Engineer: The target is a type II toxin-antitoxin system HicA family toxin, with this sequence: MPKLGPISLRVFIARMKKFGFAGPHQEGKHPYMVKETVTLTVPNPHDGEISQDLLIRLLRQAGITRAEWMNWEG

The starting minibinder is: SEELEILYDIFFVFGQIQTNIVEILLRLARENGGEEAERYERLIRIVQRIFHKIDEVILDLILEEMRRRRERQ

Folding the sequences together gives this model.
Amino acid sequence: MPKLGPISLRVFIARMKKFGFAGPHQEGKHPYMVKETVTLTVPNPHDGEISQDLLIRLLRQAGITRAEWMNWEG
Amino acid sequence: SEELEILYDIFFVFGQIQTNIVEILLRLARENGGEEAERYERLIRIVQRIFHKIDEVILDLILEEMRRRRERQ
Repeated sequence: MPKLGPISLRVFIARMKKFGFAGPHQEGKHPYMVKETVTLTVPNPHDGEISQDLLIRLLRQAGITRAEWMNWEG
Repeated sequence: SEELEILYDIFFVFGQIQTNIVEILLRLARENGGEEAERYERLIRIVQRIFHKIDEVILDLILEEMRRRRERQ
């Protein structure tokens, strides 16, 4: 079973699209993505990598469980 | 760290507030047709832009605090 993150910003965004999030919408330093009533502002860290700790928080914000996130990696 | 945990909590709270506002506005748009629905939909986009600006500040603070903790190690 693969472990949760870290993950590149590019890969994170691509996977969020698979979960139905539209975007990214670039209106400043940090883009945002939208699904239904949920909006997620996606951090754009200088090195382009989202740490495991930050990823856990982003998934909570987006309403995606760890099981759902890990299952689609297949 | 206590500072990162507080910042993460703030990020989540604003996200929940935004979601609740958008849910209300979307319900109002569905209960009304035509131009009223379009006005509620435009308001949703304004709310999204406002909260995105707030989130940019919070995320910059989170990223800066993560950097500072890495330097202290």

Analyst: Every structure and outcome here comes from computational prediction, not measurement.

Engineer: The first trial is L59→A, in the binder's second helix. What happens?

Analyst: Computed binding is essentially unchanged, so the starting design remains the current lead. Leucine rests against the target's H30, T41 and P43, and alanine keeps H30 and P43. The binder's F11 picks up the contact with T41, which may offset the smaller side chain.

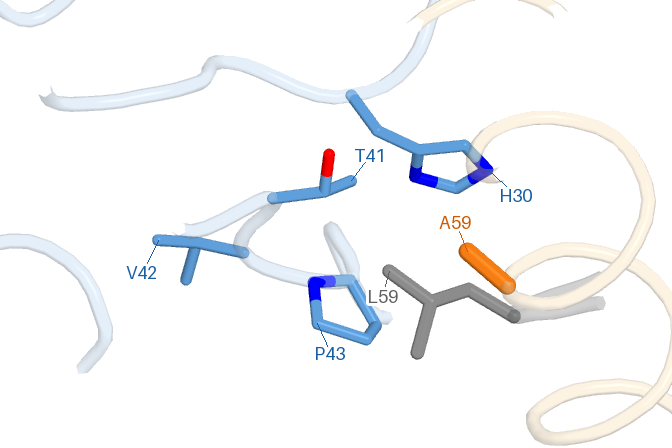
L59→A is shown with the old side chain in gray, the new one in orange, and target residues H30, T41, V42 and P43 in blue. In every panel, a dashed line is a polar contact in that particular model; the text goes by what most predictions agree on, which may be fewer bonds.

Engineer: What about F11→N/F12→Y, in the first helix?

Analyst: Computed binding drops sharply. The binder's F11 lies against target L58 and Q61, whereas asparagine has only a backbone hydrogen bond to Q61. Tyrosine at 12 preserves the contacts with target R60 and Q61. Losing a nonpolar ring beside a leucine is the likelier cause, though the edits are not separated.

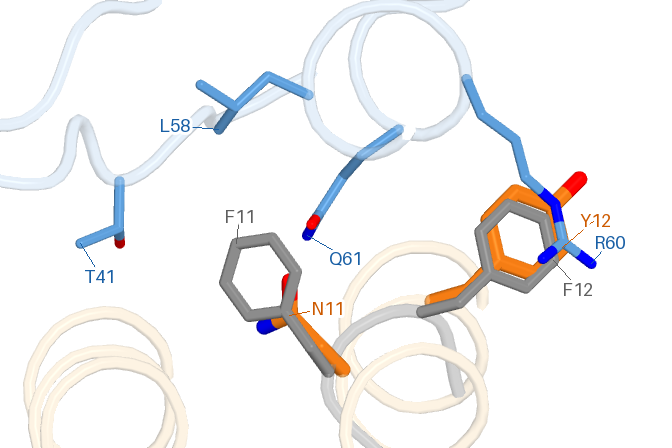
F11→N/F12→Y is shown with target T41, L58, R60 and Q61.

Engineer: And F11→W/F12→V, at the same positions?

Analyst: This pair underperforms the current lead in silico. Tryptophan still meets target L58 and Q61, but valine loses R60 and only grazes Q61. Valine may be too short, or tryptophan may fit less well despite keeping its partners.

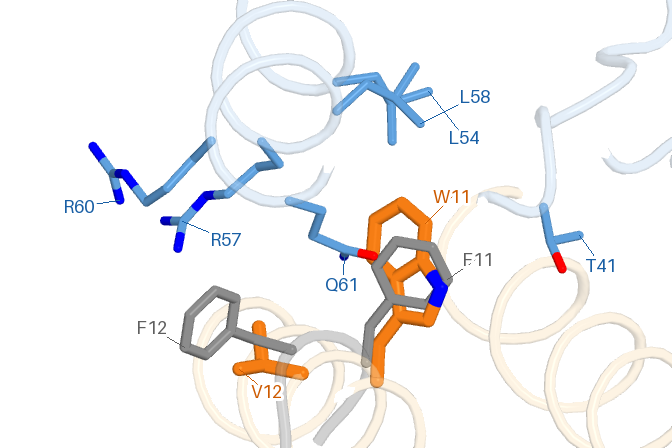
F11→W/F12→V appears among target L54, R57, L58, R60 and Q61.

Engineer: How does Q18→N, further along that helix, fare?

Analyst: It comes out level in silico and is not kept. Glutamine hydrogen-bonds to target T39 and rests against it, while the shorter asparagine hardly reaches it. That bond appears dispensable.

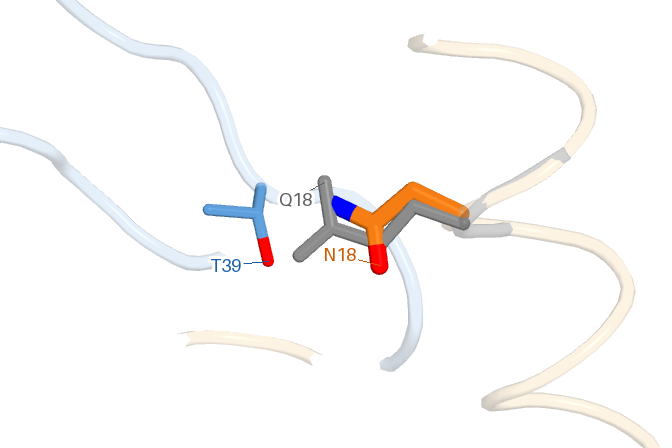
Q18→N is shown beside target T39.

Engineer: What does Q48→V/E56→R do in the second helix?

Analyst: It underperforms by a wide margin in silico. Valine trades faint contact with target V34 and T39 for packing against Y32. The binder's E56 hydrogen-bonds to the backbone of target K29 and H30; arginine stays against H30 but bonds to the backbone of E27 instead. A positive charge near the target's K29 may be unfavorable, although valine, which suits helices poorly, could also contribute.

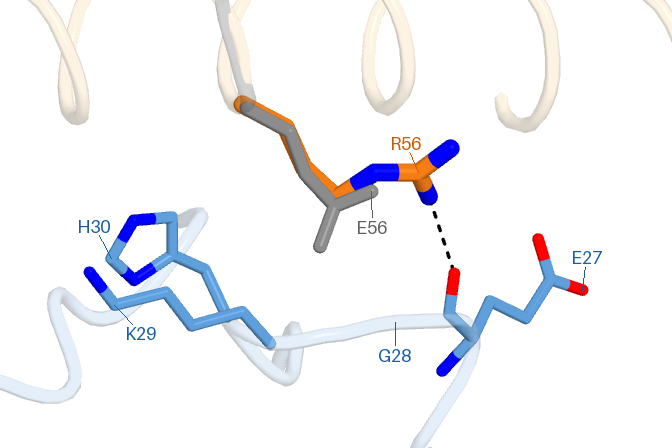
E56→R is shown with target E27, G28, K29 and H30.

Engineer: Next is L63→V, later in the same helix.

Analyst: Computed binding falls steeply. Leucine reaches target P45, a nonpolar ring in a loop, while valine has no stable contact with the target. This is a single edit, so the position clearly matters to the prediction, probably through the side chain's reach.

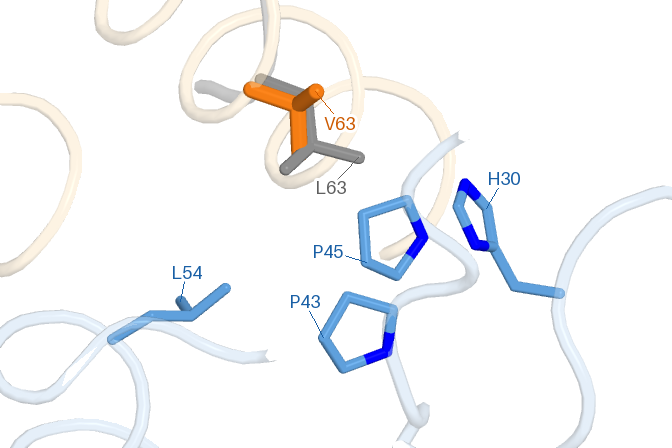
L63→V appears with target H30, P43, P45 and L54.

Engineer: What about D60→S/L63→I?

Analyst: Here too, computed binding goes far down. The binder's D60 forms a salt bridge with target K29 and a hydrogen bond to H30, and serine makes neither. Isoleucine only skims P45 and nearby target residues, despite having leucine's size. Either the lost charge or the altered branching could be responsible.

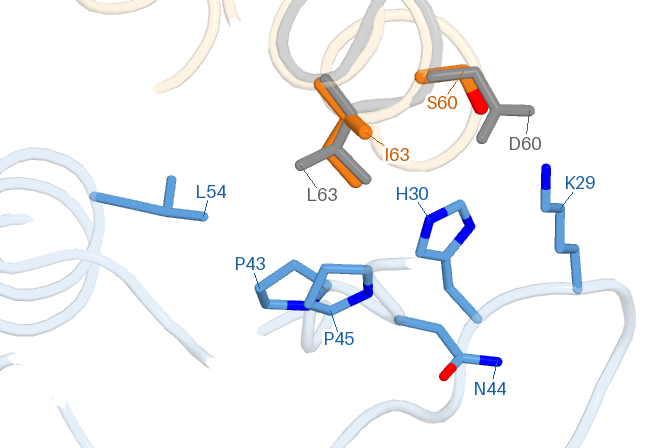
D60→S/L63→I is shown with target K29, H30, P43, N44 and P45.

Engineer: Back in the first helix, what does E23→T do?

Analyst: It makes no real difference to computed binding. Glutamate leans on target T37, and threonine barely meets it, so that contact seems to contribute little. The starting design is still the current lead.

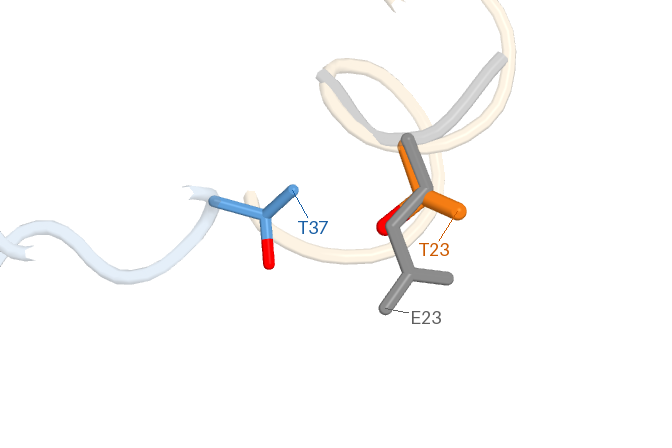
E23→T is shown beside target T37.

Engineer: And F12→W/E56→M, one edit in each helix?

Analyst: Computed binding holds steady, and neither edit is kept. Tryptophan covers target R60 and Q61 as phenylalanine does. Methionine gives up glutamate's bonds to the target backbone but still lies against G28 and H30. Unless tryptophan is compensating, those bonds are not essential, so their loss alone is unlikely to explain the arginine trial.

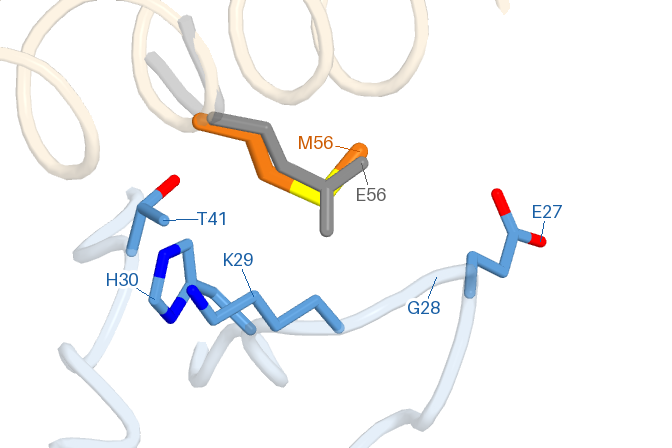
E56→M appears with target E27, G28, K29, H30 and T41.

Engineer: How about Q48→R/M66→E, both in the second helix?

Analyst: This design outperforms in silico and becomes the current lead, carrying both edits forward. Both original residues have only glancing contacts. Arginine lies against target V34 and T39 and hydrogen-bonds to T39 and the backbone of E36, while glutamate gains a hydrogen bond to target S51. A long donor and an acceptor plausibly secure opposite ends of the helix, but neither can be credited alone.

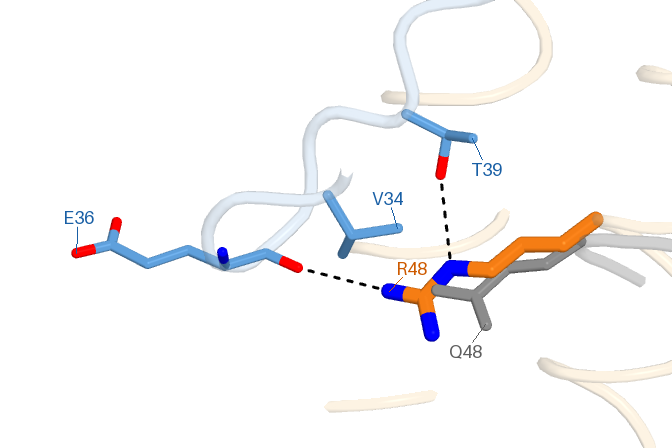
Q48→R is shown with target V34, E36 and T39.

Engineer: What follows from F11→H/D55→H, in the first and second helices?

Analyst: Computed binding goes down. Histidine at 11 only brushes target L58 and Q61, where phenylalanine sits firmly. Histidine at 55 stays against target T41 but lacks aspartate's hydrogen bond to it. The more polar ring at 11 and the missing bond are both plausible costs.

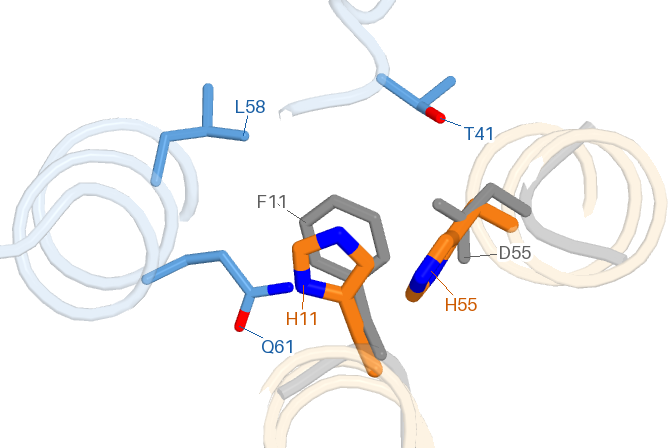
F11→H/D55→H appears with target T41, L58 and Q61.

Engineer: What does Q16→T do in the first helix?

Analyst: It ties with the current lead in silico and is set aside. Glutamine has only a marginal contact with target Q61, and threonine has no lasting one, so there seems to be little to lose.

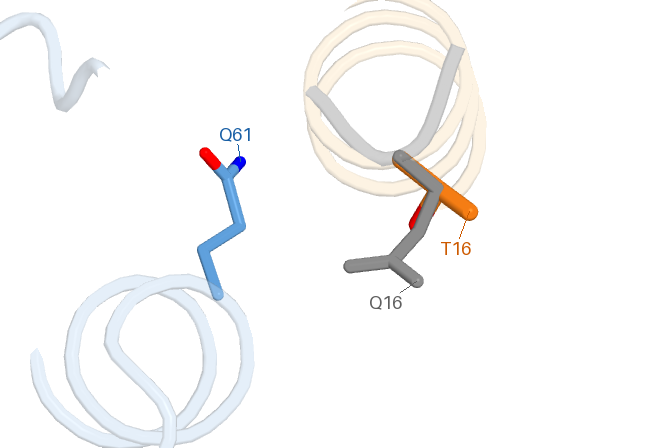
Q16→T is shown with target Q61.

Engineer: And E5→D, near the start of that helix?

Analyst: Computed binding stays about where it is, and the binder keeps E5. In the current lead it forms a salt bridge with target R57. The shorter aspartate scarcely reaches, but the binder's D9 takes over the bridge, which may explain the tolerance.

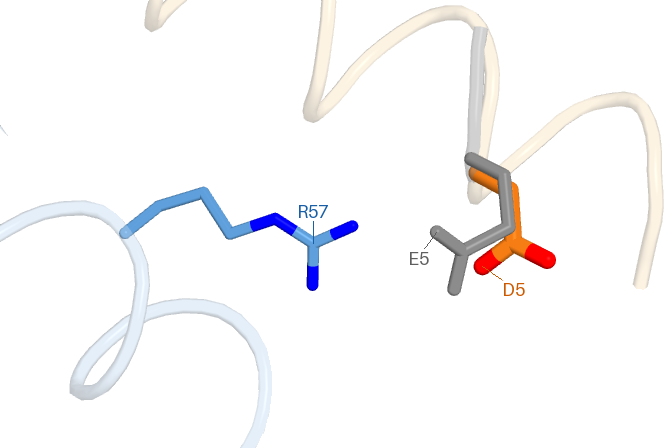
E5→D is shown beside target R57.

Engineer: What about G15→S, midway along the first helix?

Analyst: Computed binding goes up, and S15 joins the current lead. Glycine, having no side chain, hardly engages target Q61, whereas serine rests against it and forms a hydrogen bond. The binder's F11 also gains contact with target L54. Filling a small gap may help, as may replacing a flexible glycine within a helix.

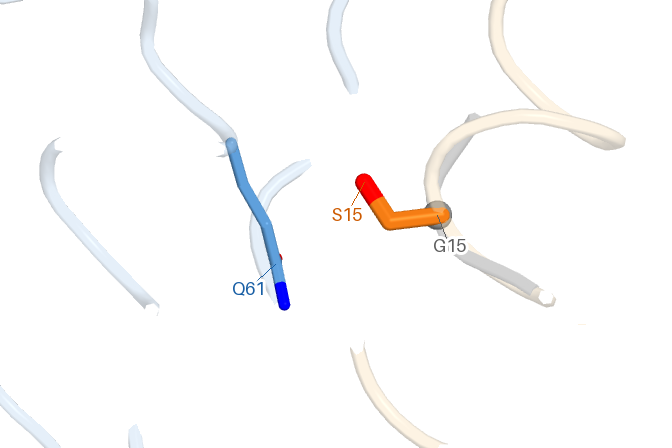
G15→S appears next to target Q61.

Engineer: How does F11→W/D60→M fare?

Analyst: It underperforms heavily in silico. Tryptophan keeps target L54, L58 and Q61 and adds R57, but the binder's F12 and S15 no longer pack against Q61. Methionine loses the salt bridge to target K29 and the hydrogen bond to H30. Both trials that remove D60 fare very poorly, which suggests that the acid matters, though each includes another suspect edit.

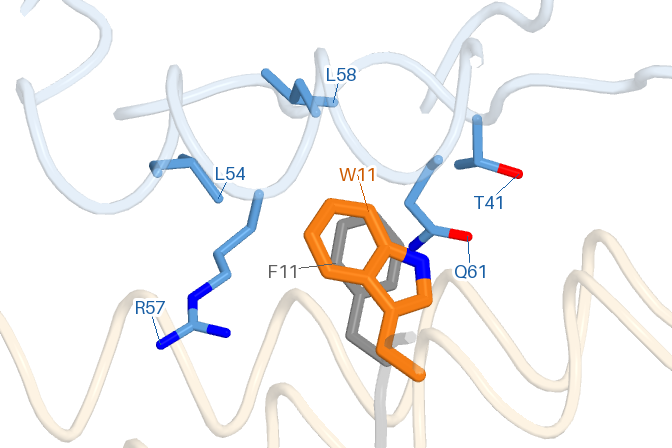
F11→W is shown among target T41, L54, R57, L58 and Q61.

Engineer: What happens with an alanine in each helix, S15→A/L59→A?

Analyst: There is no clear change in computed binding, so the current lead retains S15 and L59. Alanine at 15 loses the hydrogen bond to target Q61 but still touches it, hinting that serine's benefit comes largely from having a small side chain there. At 59, alanine again lets go of target T41, and the binder's F11 again picks it up.

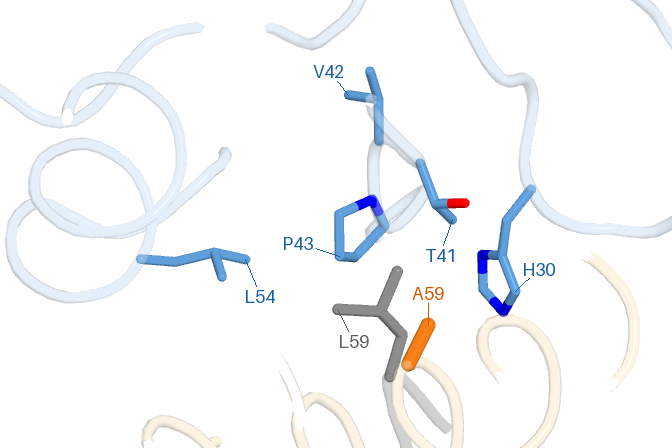
L59→A appears with target H30, T41, V42, P43 and L54.

Engineer: And F12→L/Q18→N, in the first helix?

Analyst: The pair outperforms the current lead in silico, and both edits are kept. Leucine holds on to target R60 and Q61 and adds R57, perhaps fitting well along the nonpolar stems of those long side chains. Asparagine gives up the hydrogen bond to target T39, while the binder's R48 gains one to the backbone of target V38. Q18→N alone is neutral in the starting design, so leucine is the likelier contributor, but it is never tested by itself.

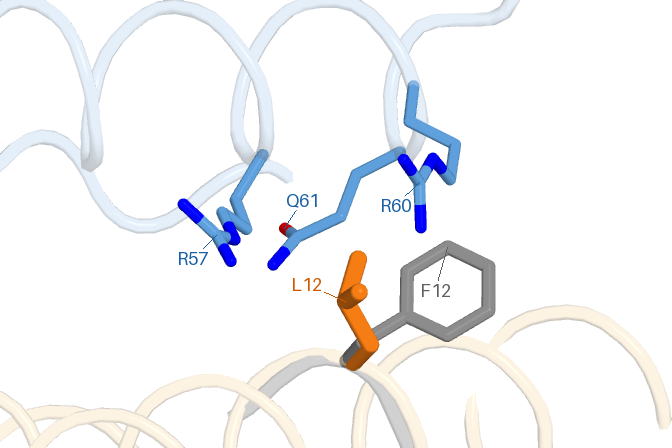
F12→L is shown with target R57, R60 and Q61.

Engineer: Which design is best overall?

Analyst: That last one, which combines F12→L/G15→S/Q18→N/Q48→R/M66→E. It far outperforms the starting design in silico, and its interface is predicted with confidence.

Its sequence is: SEELEILYDIFLVFSQINTNIVEILLRLARENGGEEAERYERLIRIVRRIFHKIDEVILDLILEEERRRRERQ

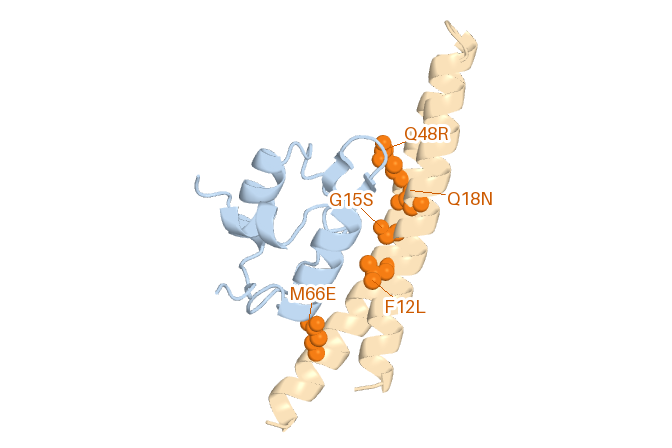
The whole final complex is shown with the target in pale blue, the binder in pale orange, and side chains that differ from the start as orange spheres.

Engineer: So what does this target want from a binder?

Analyst: On the binder's first helix, the predictions favor nonpolar side chains against the target helix that carries L54, R57, L58, R60 and Q61. That means phenylalanine at 11 and leucine at 12, where a large aromatic also seems tolerated. Position 15 does better with a small side chain, serine or apparently alanine, than with glycine.

On the second helix, they favor leucine at 63 to reach target P45, aspartate at 60 to pair with target K29 and H30, and probably aspartate at 55 to bond with target T41. Arginine at 48 and glutamate at 66 are favored as a pair, adding hydrogen bonds around target T39 and at S51. Binder positions 5, 16, 18, 23 and 59 accept the smaller residues tried.

The clearest thing to avoid is shortening the binder's L63 to valine. With less certainty, because the edits come in pairs, the predictions also disfavor polar residues or tryptophan at 11, valine at 12, arginine at 56, isoleucine at 63 and losing the acid at 60.